The binder covers a largely helical surface on a type II toxin-antitoxin system death-on-curing family toxin from Halocatena marina. Leucines, valines and a tyrosine lie there among acidic side chains and arginines, with loops completing the site.

Target sequence: MVRIEYPTPEDIMDIHEVVVTSDTETDPGVKSPGDIEFAVDYISKGYYGKAPETIHEKTAHLMRLIAGGHPFVDGNKRTALNTVELFYRLNGYHFDYGSEVEDMLEDIARNAENVDIGRIVAYLTPTQRRTHDDARRTPANDFHHPR

Starting minibinder, 64 residues: SRREFLKEIIKLINLLYVVLINSDDEEEIERRYQELLEKVKKISPEEAEEFKRFFEIFKASKRR

Co-folded model of the target and the binder:
Amino acid sequence: MVRIEYPTPEDIMDIHEVVVTSDTETDPGVKSPGDIEFAVDYISKGYYGKAPETIHEKTAHLMRLIAGGHPFVDGNKRTALNTVELFYRLNGYHFDYGSEVEDMLEDIARNAENVDIGRIVAYLTPTQRRTHDDARRTPANDFHHPR
Amino acid sequence: SRREFLKEIIKLINLLYVVLINSDDEEEIERRYQELLEKVKKISPEEAEEFKRFFEIFKASKRR
């Protein structure tokens, strides 16, 4: 049994803050805090007794709900991308993506009602692989990293 | 914590992405990349190797 560790609403908010502060052309603001909470609840608990099962299915829905759901004023695509990276890395994956992930996020943002989850999962499954060290070693204290 | 460590690394990766999408000046991109890479190296040599890989991924994505 593999226990999945999820991003929290706070993690998503922190990631969005990074996106906004990294790029002066990205406007700050939260349109729907409830939609952020829903995204986490949906991928973990599901809705009406139906939940995404695999980490790749959960990731595809996370992309849909942030990039397509637009819980933020701006930066929804990049927030989705960085949240997905956190989610994979929390669970012992390297997050490997090319321009295909960016294209998928753009398509989601344009047409959230018709997101093809199966296509996204088909892309993610062979590209996102577990690391040999899935426990994610604590960084070496080469320079007094705070803990 | 591991969660806070990962968020810090993701911040640096996002800054690298922003450097690439906001500039076409190859010398400035390389300079900014090296500055960010040094910060990652101070945190973790293992993550520095992944950071280099992200740089190549982002460059390939930009050229499309």
């Amino acid at each position: 049994m593999v226990r999945i560790e999820y991003p929290t609403p706070e993690d998503i908010m922190d990631i969005h803050e990074v996106v906004v502060t990294s790029d002066t052309e990205t406007d700050p603001g939260v349109k729907s805090p409830g939609d952020i909470e829903f995204a986490v609840d949906y991928i973990s608990k599901g809705y009406y007794g139906k939940a995404p099962e695999t980490i790749h299915e959960k990731t595809a829905h996370l992309m849909r709900l942030i990039a397509g759901g637009h819980p933020f004023v701006d930066g929804n695509k990049r927030t989705a991308l960085n949240t997905v990276e956190l989610f994979y890395r929390l669970n012992g994956y390297h997050f490997d993506y090319g321009s295909e992930v960016e294209d998928m996020l753009e398509d989601i943002a344009r047409n959230a009602e018709n997101v093809d989850i199966g296509r996204i999962v088909a892309y993610l499954t062979p590209t996102q692989r577990r690391t040999h060290d899935d426990a994610r070693r604590t960084p070496a204290n080469d320079f007094h990293h705070p803990r | 914590s591991r969660r806070e460590f990962l968020k810090e690394i993701i911040k640096l990766i996002n800054l690298l992405y922003v450097v690439l999408i906001n500039s076409d000046d190859e010398e400035e991109i390389e300079r900014r990349y090296q500055e960010l890479l040094e910060k990652v190296k101070k945190i973790s040599p293992e993550e520095a190797e992944e950071f280099k890989r992200f740089f190549e991924i982002f460059k390939a994505s930009k050229r499309r």

The binder's first helix lies against target residues that include D11, V18, S22, R78, N82 and L86, while its third helix meets R89 and the stretch from H94 to E102. All structures and binding effects here are inferred by computation, not observed. Each round makes one substitution in the baseline, the best design so far.

Round 1 tries I43V, and the variant is likely to bind about as well as the starting design. Position 43 is in the binder's second helix, where neither isoleucine nor the smaller valine keeps a contact with the target. I43 stays.

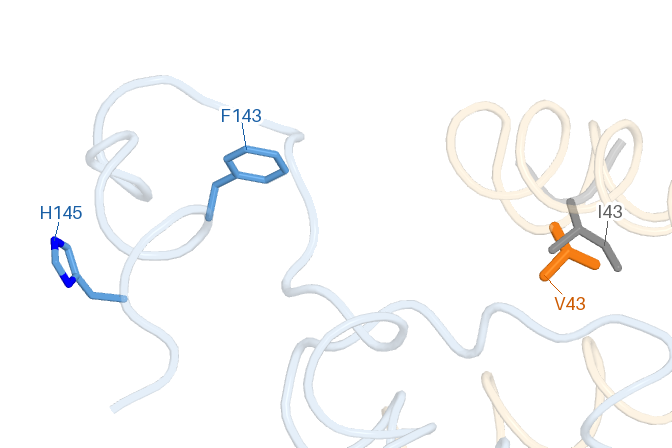
I43V with target F143 and H145; in the close-ups, the old side chain is gray, the new one orange and target residues blue. In every panel, a dashed line is a polar contact in that particular model; the text counts only contacts that most of the models share.

For F58Q in round 2, we'd expect stronger binding than the baseline's. In the third helix, phenylalanine rests against target Y97, whereas glutamine hydrogen-bonds to that residue's backbone. Loops often leave backbone groups available to an amide, which may explain the gain. Contacts also shift elsewhere, including a new salt bridge from binder E50 to target R129. F58Q joins the baseline.

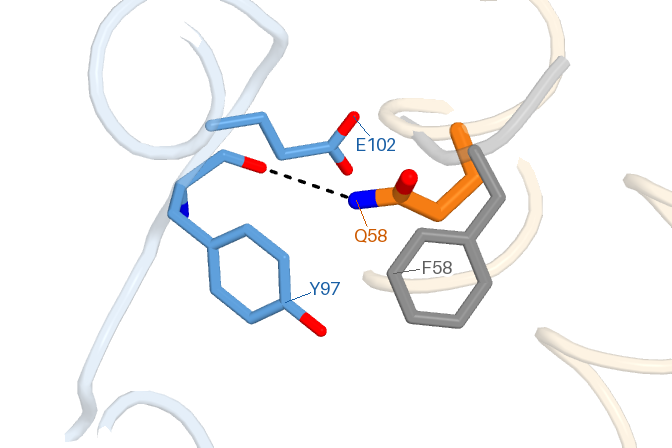
F58Q with target Y97 and E102.

Grafting Y17L onto the baseline in round 3 is predicted to leave its grip unchanged. The first-helix tyrosine lies against target R78, while leucine only grazes target Y97, and binder S61 gains contact with target S99. The ring seems dispensable in this setting, but leucine offers no advantage and is dropped.

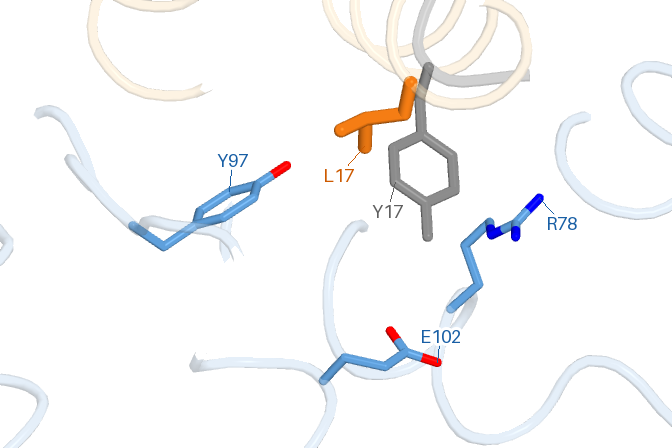
Y17L among target R78, Y97 and E102.

Round 4 brings K42E, and predicted binding moves in neither direction. This charge reversal is in the second helix, where neither side chain engages the target. Binder R3 loses its salt bridge to target E5 at no evident cost, and the baseline stands.

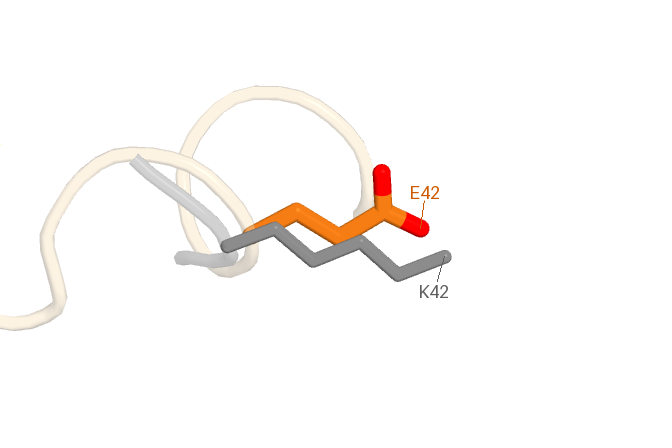
K42E, with no target residue near enough to draw.

From what the model says, N14D in round 5 likely enhances binding. The first-helix asparagine touches target V18 and hydrogen-bonds to target S22, R78 and N82. Aspartate, nearly the same shape, keeps these partners, settles against N82 and turns the link with R78 into a salt bridge. Pairing a negative charge with that arginine is the plausible benefit, though binder Y17 also gains a hydrogen bond to target E102. N14D is carried forward with F58Q.

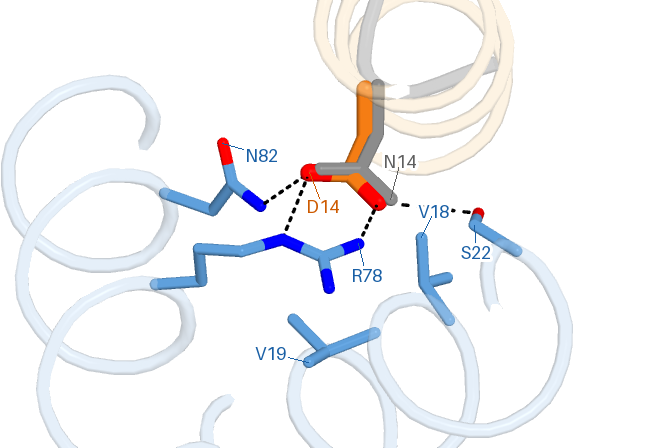
N14D with target V18, V19, S22, R78 and N82.

The E46D variant of round 6 is likely to bind about as avidly as this new baseline. The third-helix side chain shortens but keeps its charge, and neither version has a lasting partner on the target. E46 remains.

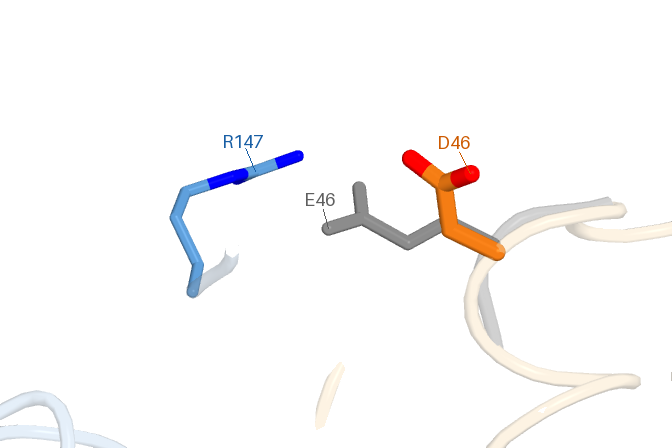
E46D with target R147.

With R3K in round 7, we'd expect binding on par with the baseline's. Early in the first helix, arginine forms salt bridges with target E5 and D11 and hydrogen-bonds to the backbone of target Y6. Of these partners, lysine keeps only D11, but it also leans on target L90. A positive charge near D11 may be enough, although R3 is retained.

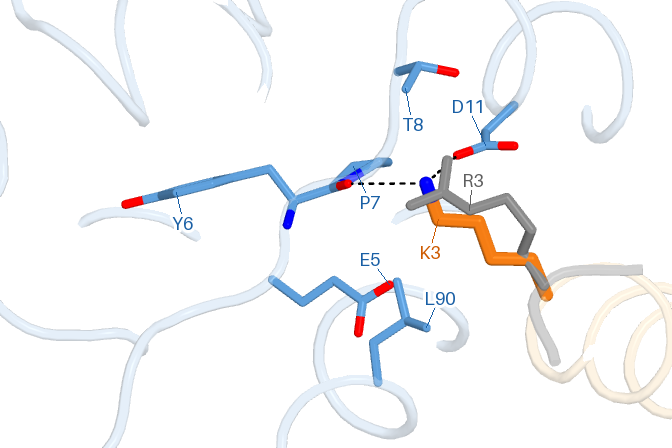
R3K with target E5, Y6, D11 and L90.

Introducing I43L in round 8 leaves the modelled hold on the target as it was. Like valine earlier, leucine finds no stable target contact from this second-helix position, so it is set aside too.

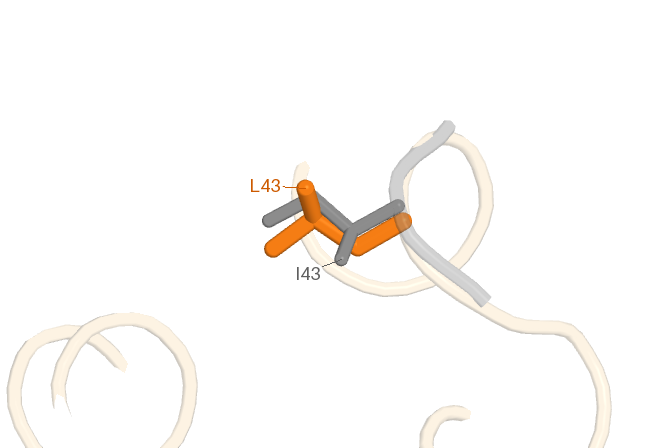
I43L, with no target residue within drawing range.

Round 9 tests E38A, and computed binding stays level. Neither glutamate nor alanine engages the target from this part of the second helix, so trimming the side chain removes nothing from the interface. The baseline keeps E38.

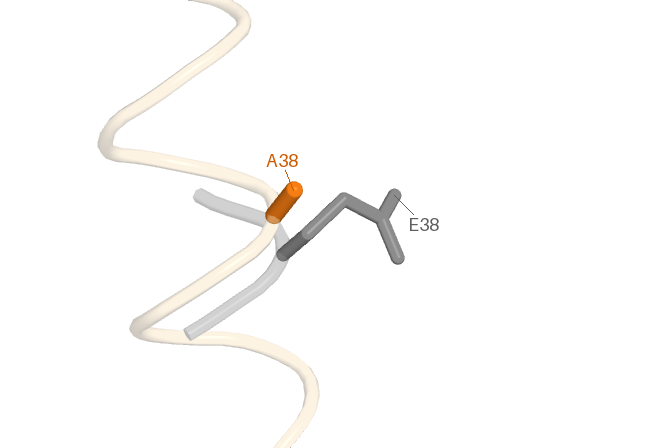
E38A, with no target residue close enough to show.

According to the model, P45L in round 10 likely has no effect on binding. Replacing proline frees the backbone in the third helix, but neither residue holds on to the target. Binder I10 picks up a contact with target I15 without apparent benefit, and P45 stays.

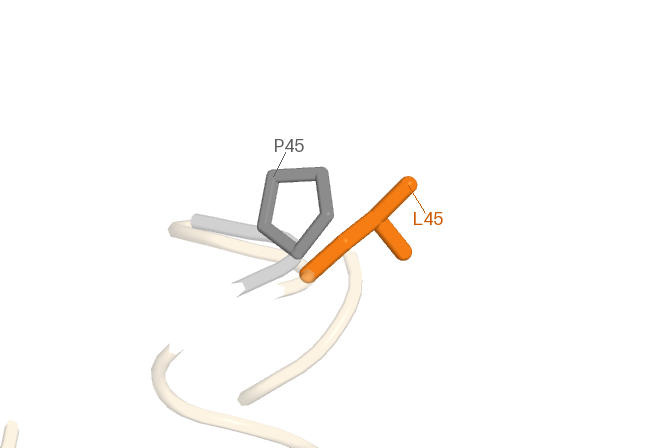
P45L, with the target too distant to draw.

In round 11, the L6Y variant is likely to bind about as well as the baseline. Both side chains nestle against target L86, R89 and L90 from the first helix, although with tyrosine, binder R2 loses its hydrogen bond to the R89 backbone. The patch seems to accept a larger residue without rewarding it, and leucine is kept.

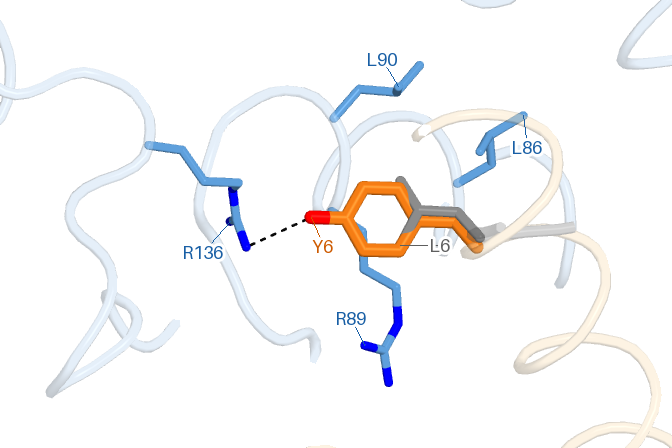
L6Y with target L86, R89, L90 and R136.

For D14K in round 12, we'd expect far weaker binding than the baseline's. The binder's aspartate pairs with target R78 and hydrogen-bonds to target S22 and N82. The lysine variant cannot be placed reliably on the target, so its contacts are unknown. A long, positive side chain would presumably repel R78 and crowd a site that accepts asparagine and prefers aspartate. The substitution is rejected.

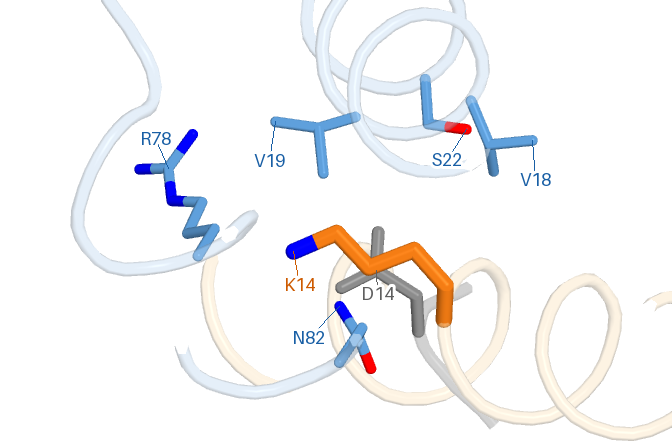
D14K with target V18, V19, S22, R78 and N82.

Putting F54I into the baseline in round 13 is predicted to loosen its grip. Phenylalanine reaches from the third helix to lie against target Y97, whereas isoleucine loses that contact and only brushes target E85 and R89. The shorter, branched side chain probably cannot replace the packing between aromatic residues, and F54 stays.

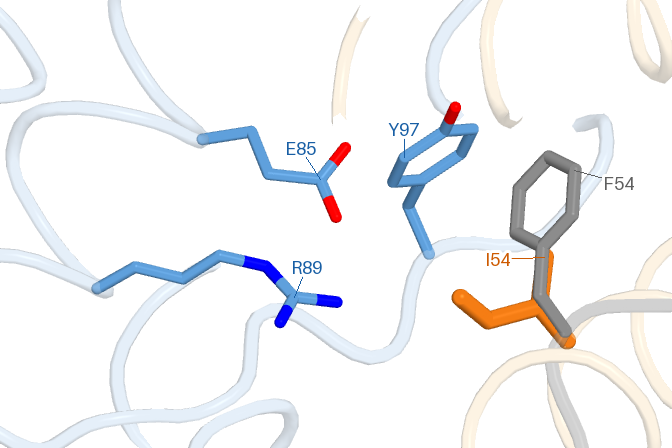
F54I with target E85, R89 and Y97.

Round 14 makes R53Y, with no net shift in predicted binding. The third-helix arginine forms a salt bridge with target D96 but also sits against the like-charged target R129. Tyrosine merely skims D96, and binder E50 gains a hydrogen bond to target H94. Losing an attraction and a repulsion together may even out. R53 is retained.

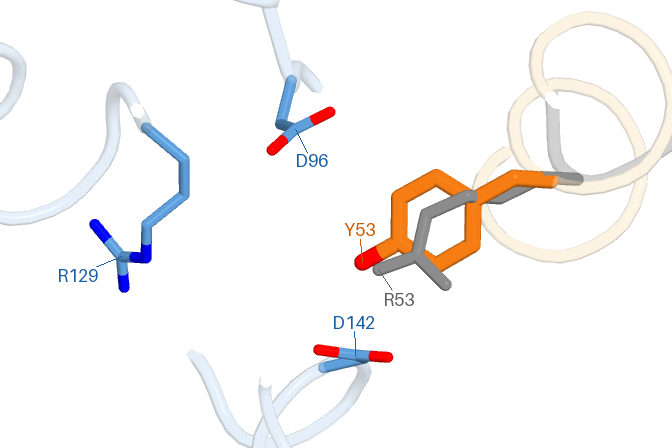
R53Y with target D96, R129 and D142.

The model suggests that E50Q in round 15 makes no difference to binding. Both third-helix side chains rest on target H94, and glutamine exchanges the salt bridge with target R129 for a hydrogen bond to that histidine. The trade appears even, so the baseline is unchanged.

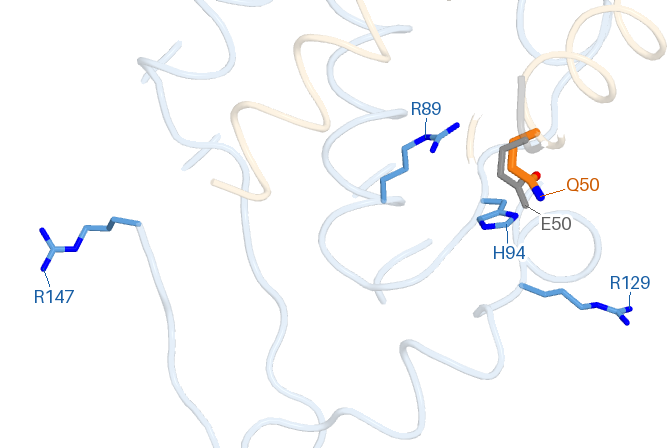
E50Q with target R89, H94, R129 and R147.

The I10Q variant of round 16 is likely to bind far less avidly than the baseline. Isoleucine in the first helix fits against target N82, E85 and L86. With glutamine, no dependable bound arrangement emerges, so the cause can only be inferred: a polar amide probably pays heavily for shedding water in a spot suited to hydrocarbon. I10 stays.

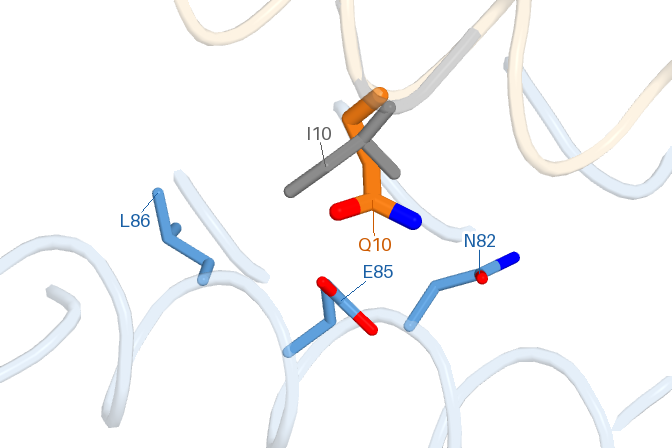
I10Q laid onto the earlier design's pose, with target N82, E85 and L86.

With Q58V in round 17, we'd expect weaker binding than the baseline's. Valine's side chain cannot make glutamine's hydrogen bond to the backbone of target Y97, and it scarcely reaches that residue. Glutamine outperforms both a large and a small nonpolar residue here, which points to the hydrogen bond as its advantage. Q58 is kept.

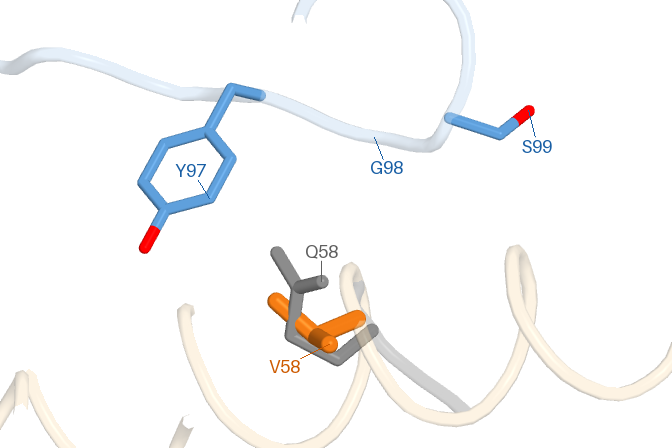
Q58V with target Y97, G98 and S99.

Adding V18T in round 18 leaves the predicted grip unchanged. The binder's first-helix valine sits against target S22 and D23, while the similarly sized threonine instead hydrogen-bonds to target R78. One interaction seems to stand in for the other, and valine remains.

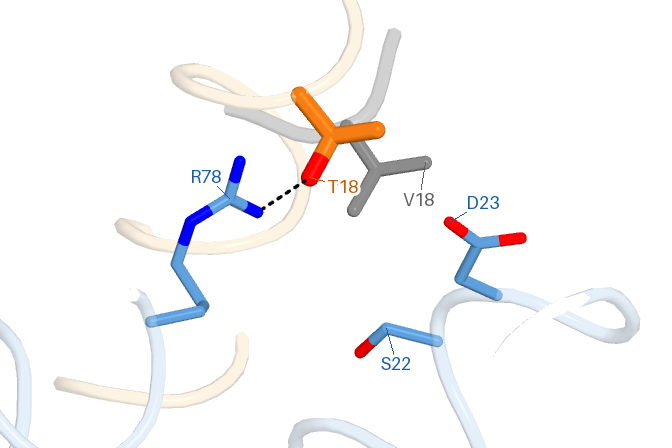
V18T with target S22, D23 and R78.

The best design overall is F58Q+N14D. It is predicted to bind far better than the starting minibinder, and its interface is modelled with confidence.

Final sequence: SRREFLKEIIKLIDLLYVVLINSDDEEEIERRYQELLEKVKKISPEEAEEFKRFFEIQKASKRR

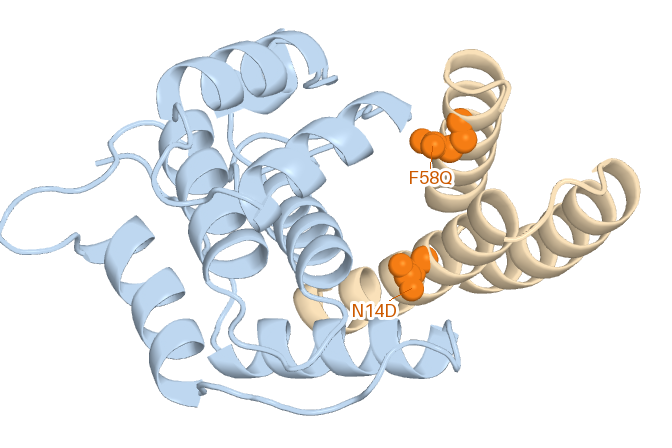
The whole final complex, with the target pale blue, the binder pale orange and the F58Q+N14D side chains as orange spheres.

Against this target, the predictions favor well-placed polar groups alongside nonpolar packing, presented by the binder's first and third helices. In the first helix, they favor a short, acidic side chain at position 14, facing target R78, S22 and N82, and a hydrophobic isoleucine at position 10, against target N82, E85 and L86. In the third, they favor an aromatic ring at position 54 to meet target Y97, and glutamine at position 58 to bond with that tyrosine's backbone.

They disfavor a positive charge like lysine's at binder position 14 and a polar amide at 10 most sharply, followed by isoleucine at 54 and nonpolar residues at 58. Binder positions 3, 6, 17, 18, 50 and 53 touch the target but tolerate the alternatives tried, while the substitutions at 38, 42, 43, 45 and 46, which lack lasting target contacts, bring no predicted gain in binding.